Designing a minibinder against a Tox-URI2 domain-containing protein

Target, a Tox-URI2 domain-containing protein from Bacillota: MHGNSKKSKKIHHGYEIYENGRGKKRIVKVGISGGKLNKNGSSPRANGQVNKWNKQAGYKKYSARVVKRNIRGRERALNWERGRSIAVRKAGGKMYRHSRP

Starting design: MSKLEKLKEKIIEEINKLSDEDLKKLVEEYDDLEDVLEEEYEKLEEGFTGEEIKKAILEETEEYVKSGGKNSGINLEDLYDALIKVRQ

All structures and binding effects described here are computed, not measured.

1. Problem: What does D35E do in the binder's third helix? Solution: Predicted binding is reduced. Like Asp35, the glutamate forms salt bridges with the target's Arg74 and Arg100, and it also rests against Arg45. The binder shifts, however, perhaps to accommodate the longer side chain. Asp35 stays.

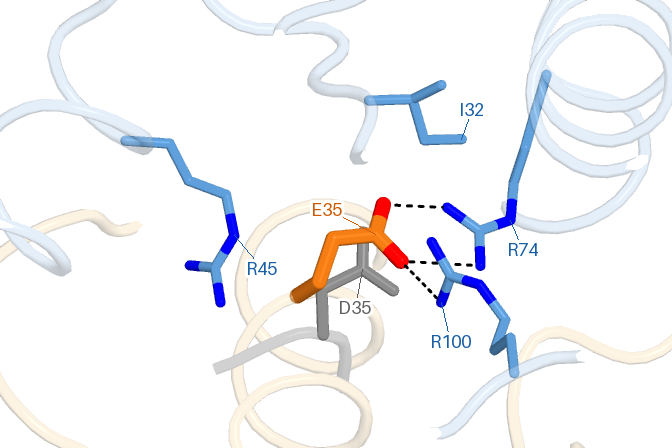
D35E near target Ile32, Arg45, Arg74 and Arg100, with the old side chain gray, the new one orange and target residues blue. These views use one predicted model apiece and draw its polar contacts as dashes; the text counts only contacts that most of the models share.

2. Problem: How does the loop change N71Q fare? Solution: Computed binding goes down sharply. The parent's Asn71 lies against the target's Asn47 and hydrogen-bonds to it, while the variant has no reliable placement. Glutamine keeps the amide but may hold it too far out. Asn71 is retained.

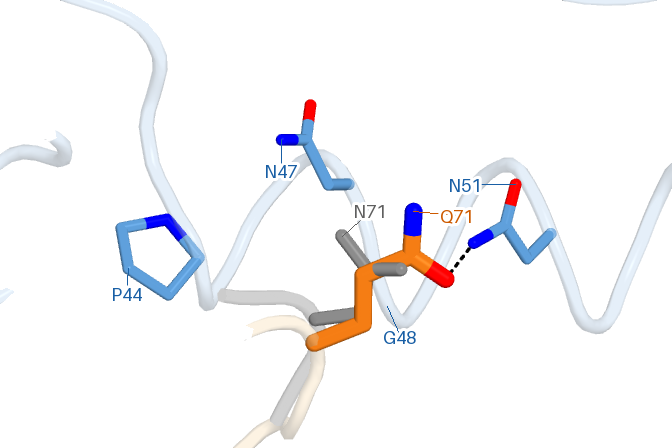
N71Q with target Pro44, Asn47, Gly48 and Asn51.

3. Problem: What follows from Y30H, just before the third helix? Solution: It is predicted to be very damaging. Tyr30 only grazes the target's Lys10, yet histidine leaves the binding arrangement uncertain. So faint a contact does not explain the loss. The parent keeps Tyr30.

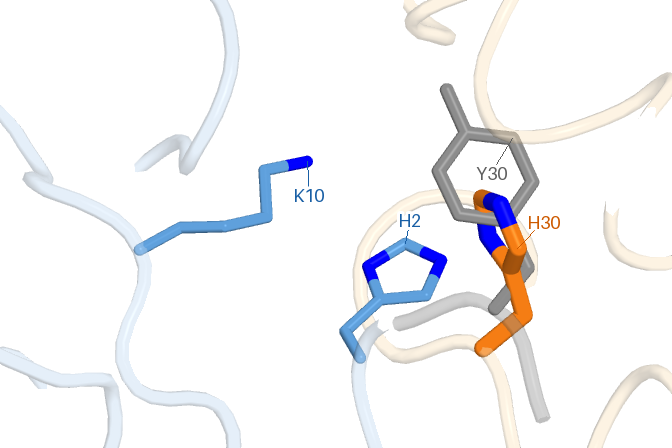
Y30H overlaid on the parent's pose, with target His2 and Lys10.

4. Problem: Does E29L, in the second helix, matter? Solution: Predicted affinity decreases. Neither glutamate nor leucine has a lasting contact with the target here, so contacts offer no explanation, although the binder docks differently. Glu29 remains.

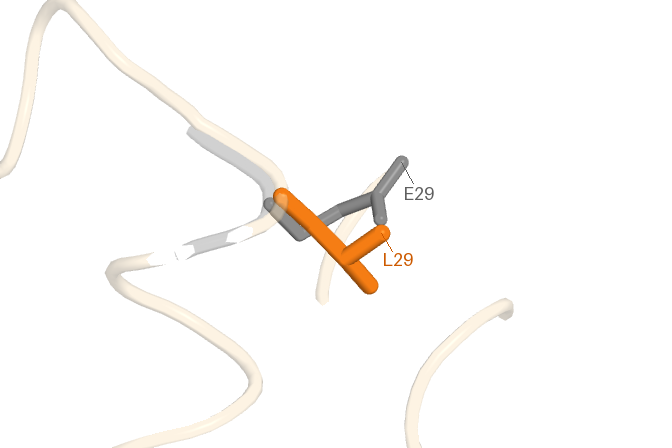
E29L, with the parent overlaid on the variant's pose and no target residue close enough to draw.

5. Problem: What happens next door with E28D? Solution: Predicted binding is greatly reduced. Glu28 brushes the target's Gly3, Asn4 and Ser5, and the variant cannot be placed with confidence. Aspartate keeps the charge but favors helices less, so the cost might lie within the binder. The change is dropped.

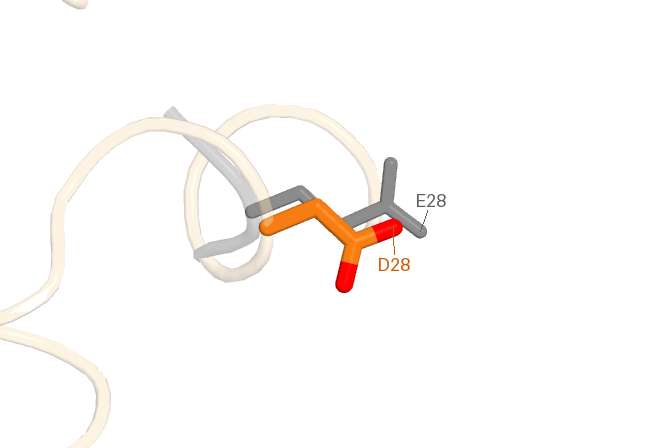
E28D overlaid on the parent's pose, with no target residue close enough to draw.

6. Problem: What is the effect of D78R in the fifth helix? Solution: Computed binding goes down steeply. Asp78 sits at the edge of the target's Lys10, and arginine yields no dependable complex. A positive charge beside that lysine is plausibly repelled. Asp78 stays.

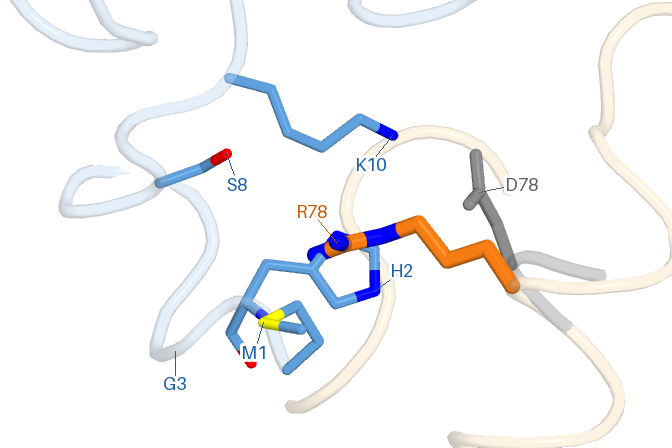
D78R overlaid on the parent's pose, with target Met1, His2, Gly3, Ser8 and Lys10.

7. Problem: How does the loop respond to S72G? Solution: The change is predicted to be damaging. Ser72 hydrogen-bonds backbone to backbone with the target's Pro44. Glycine keeps that bond and adds one to Arg45, but the binder's Glu34 loses its hydrogen bond to the target's Ser5. Extra loop flexibility may outweigh the new bond. Ser72 is kept.

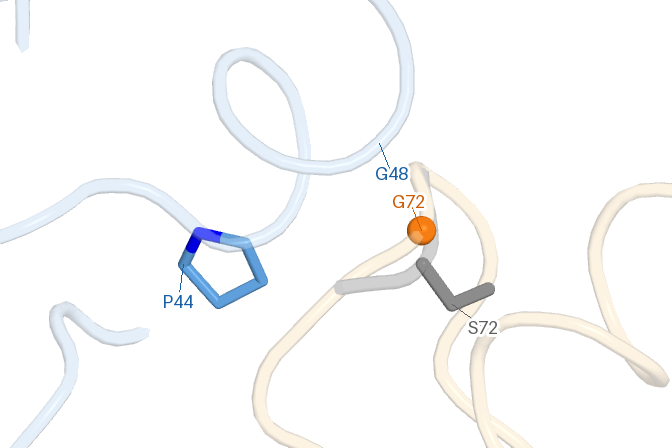
S72G with target Pro44 and Gly48.

8. Problem: What does E40I do in the third helix? Solution: Predicted affinity decreases sharply. Glu40 forms a salt bridge with the target's Lys52, which isoleucine cannot do, and the variant's position becomes uncertain. This spot appears to need its charge, and Glu40 remains.

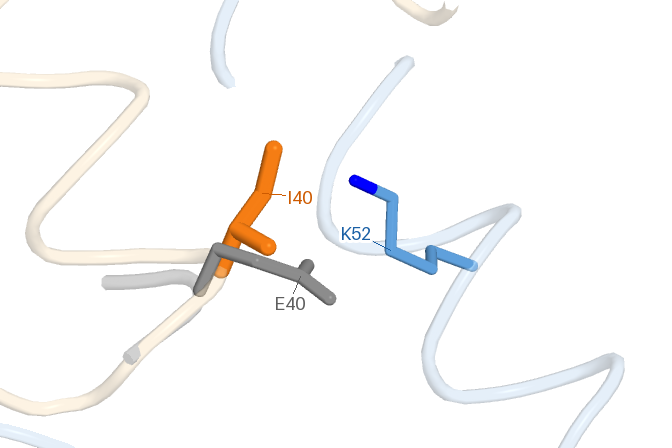
E40I overlaid on the parent's pose, with target Lys52.

9. Problem: How does K70D, a charge reversal in a loop, fare? Solution: Computed binding goes down. Both residues lie against the target's Asn38 and hydrogen-bond through their backbone to Asn38 and Asn47. Elsewhere, the binder's Glu34 lets go of the target's Ser5, but the unchanged local contacts leave the cause unclear. The parent is unaltered.

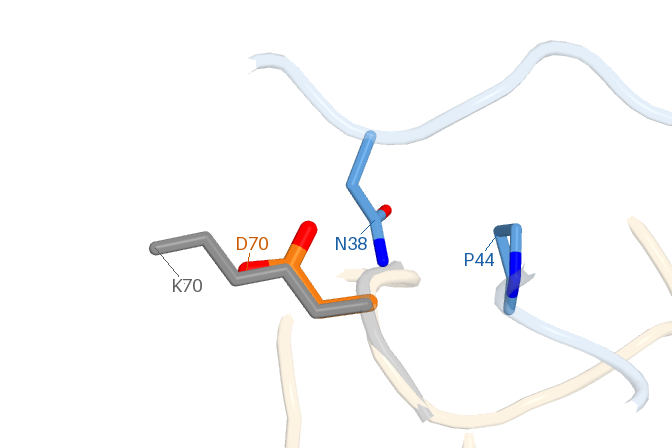
K70D with target Asn38 and Pro44.

10. Problem: What comes of D32I, early in the third helix? Solution: It is predicted to be highly damaging. Asp32 makes a salt bridge with the target's Lys10 and a hydrogen bond to the backbone of Gly34. Isoleucine's side chain can supply neither, which probably explains why no convincing complex emerges. Asp32 stays.

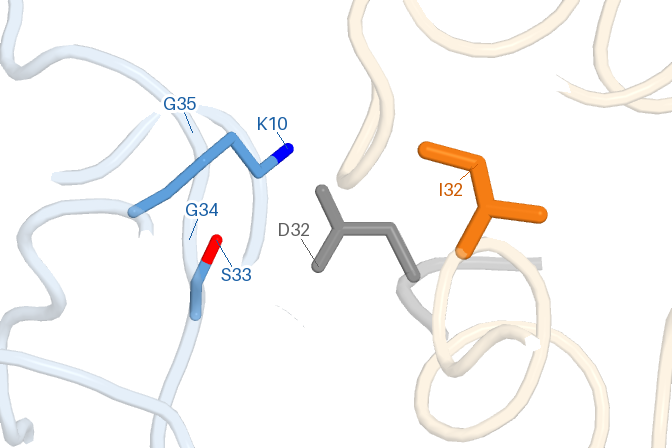
D32I with target Lys10, Ser33, Gly34 and Gly35.

11. Problem: What happens when V36G removes a side chain from the same helix? Solution: Predicted binding is much reduced. Val36 nestles against the target's Arg45, whereas the variant has no trustworthy placement. Glycine gives up that packing and may also loosen the helix. Val36 is retained.

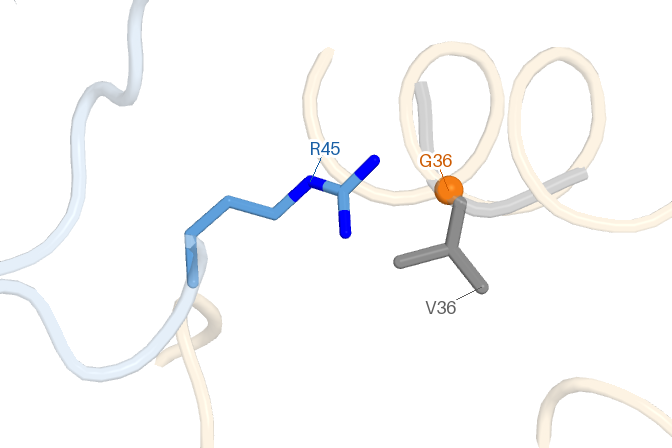
V36G overlaid on the parent's pose, with target Arg45.

12. Problem: What about a larger side chain there, with V36W? Solution: Predicted affinity decreases greatly. Tryptophan can stack on arginine, but here no reliable arrangement replaces valine's contact with the target's Arg45. The ring may be too big for the space. The change is discarded.

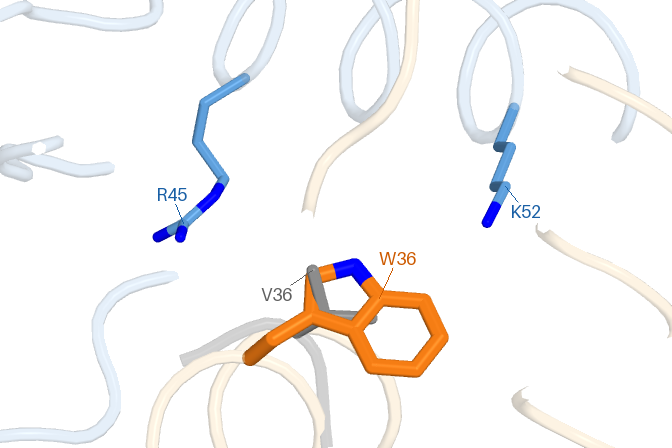
V36W with target Arg45 and Lys52.

13. Problem: And how does V36F compare with the parent? Solution: Computed binding again goes far down, and the docking is uncertain. Together, the variants at this position suggest that the target's Arg45 suits a compact nonpolar neighbor, with glycine too small and aromatic rings too bulky. Val36 stays.

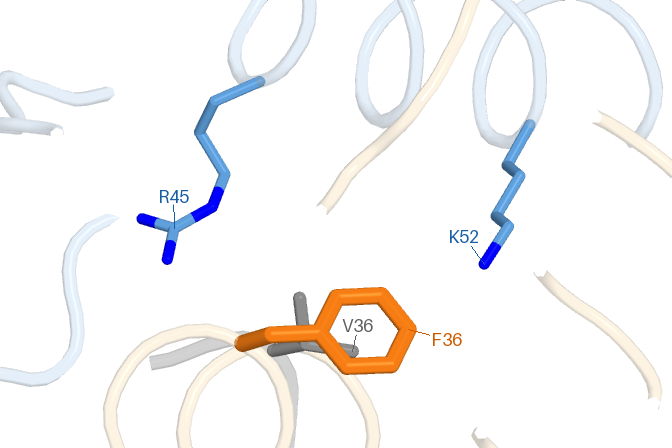
V36F with target Arg45 and Lys52.

14. Problem: What does E39H do one helical turn further on? Solution: It is predicted to be severely damaging. Glu39 leans on the target's Lys29 and Gln49 and forms a salt bridge with Lys29. The histidine variant cannot be placed reliably, probably because the negative charge is gone. It is set aside.

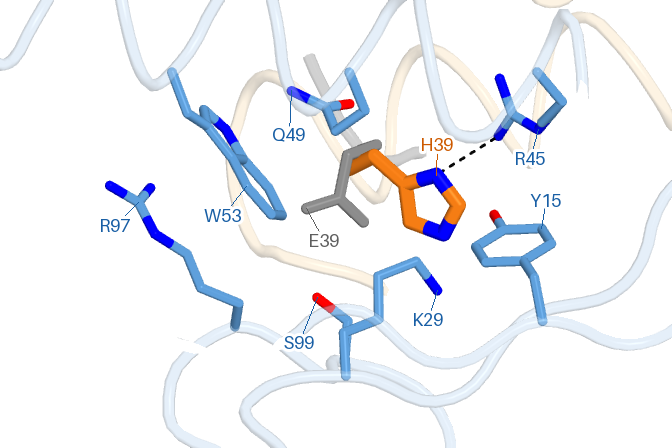
E39H with target Tyr15, Lys29, Arg45, Gln49, Trp53, Arg97 and Ser99.

15. Problem: What does E39D do at the same position? Solution: Predicted binding is improved. Aspartate gives up glutamate's packing against the target's Lys29 and Gln49, but keeps the Lys29 salt bridge, adds another with Arg45 and hydrogen-bonds to Ser99. The shorter acid seems to put the charge where both basic residues can reach it. This variant becomes the parent.

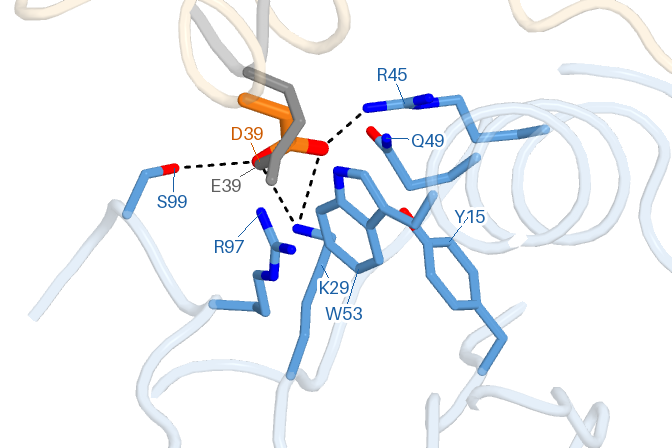
E39D with target Tyr15, Lys29, Arg45, Gln49, Trp53, Arg97 and Ser99.

16. Problem: How does K70E fare in this parent? Solution: Predicted affinity increases. Glutamate preserves lysine's contact with the target's Asn38 and its backbone hydrogen bonds to Asn38 and Asn47. Elsewhere, the binder's Asp31 gains a hydrogen bond to the backbone of the target's Lys6. An acid may suit this basic target, but K70D reduced predicted binding in the earlier parent, so side-chain length or the presence of Asp39 may also matter. K70E is carried forward alongside E39D.

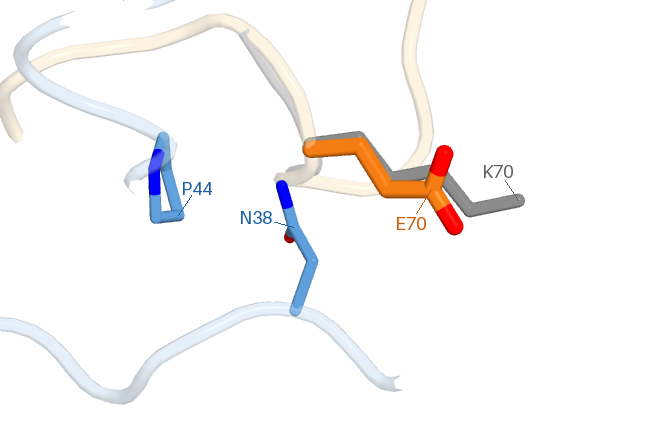
K70E with target Asn38 and Pro44.

17. Problem: What is the effect of D35T in the third helix? Solution: Predicted binding is reduced. Asp35 has salt bridges with the target's Arg74 and Arg100 and a backbone hydrogen bond to Arg45, while threonine only hydrogen-bonds to Arg74. The binder's Asp31 leaves the target's Lys6 and loses its salt bridge with Arg74, pairing with Lys10 instead. The binder's Glu34 now touches and pairs with Arg74, and its Glu60 loses a salt bridge with the target's Lys52. Given D35E as well, this site seems to need both aspartate's charge and its length. Asp35 stays.

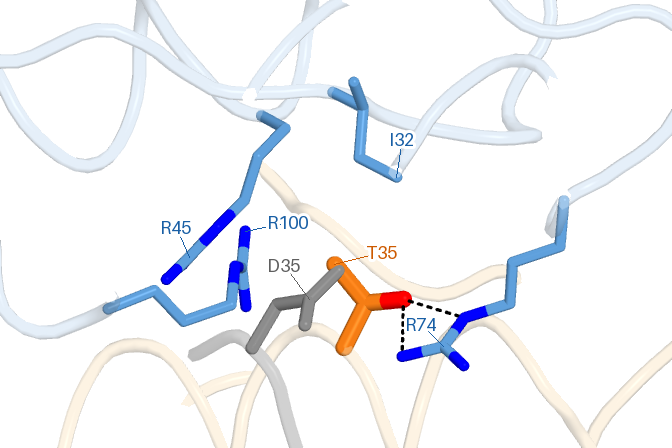
D35T with target Ile32, Arg45, Arg74 and Arg100.

The best design is E39D/K70E, with a confidently modelled interface and much better predicted binding than the start.

Final design: MSKLEKLKEKIIEEINKLSDEDLKKLVEEYDDLEDVLEDEYEKLEEGFTGEEIKKAILEETEEYVKSGGENSGINLEDLYDALIKVRQ

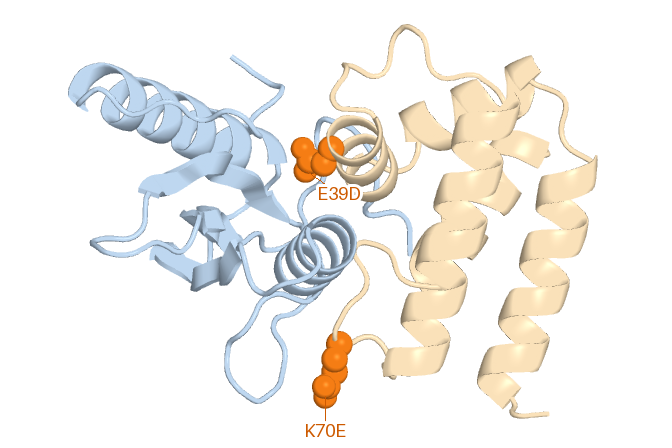
The final complex, with the target pale blue, the binder pale orange and the side chains that differ from the start as orange spheres.

Against this target, the predictions favor an acidic third helix facing the target's lysines and arginines. Short aspartates do best among the residues tried at binder positions 35, which pairs with Arg74 and Arg100, and 39, which pairs with Lys29 and Arg45. The binder's Asp32 bonds to the target's Gly34 backbone, its Glu40 pairs with Lys52, and compact Val36 rests on Arg45. Further salt bridges in the final model run from binder Asp31, Glu38, Glu42, Glu60 and Asp78 to target Arg74, Arg100, Arg97, Lys52 and Lys10, respectively, and binder Leu44 lies against target Arg100.

The other anchor is the binder's loop, where the predictions favor Glu70, Asn71 and Ser72, hydrogen-bonded to the target's Asn38, Asn47 and Pro44, largely through backbone. They argue against neutral replacements for the acids at binder positions 32, 35, 39 and 40, arginine at 78, aromatics at 36, glycine at 36 or 72, and a longer amide at 71. They also favor keeping the binder's Glu28, Glu29 and Tyr30, even though these make little or no contact with the target.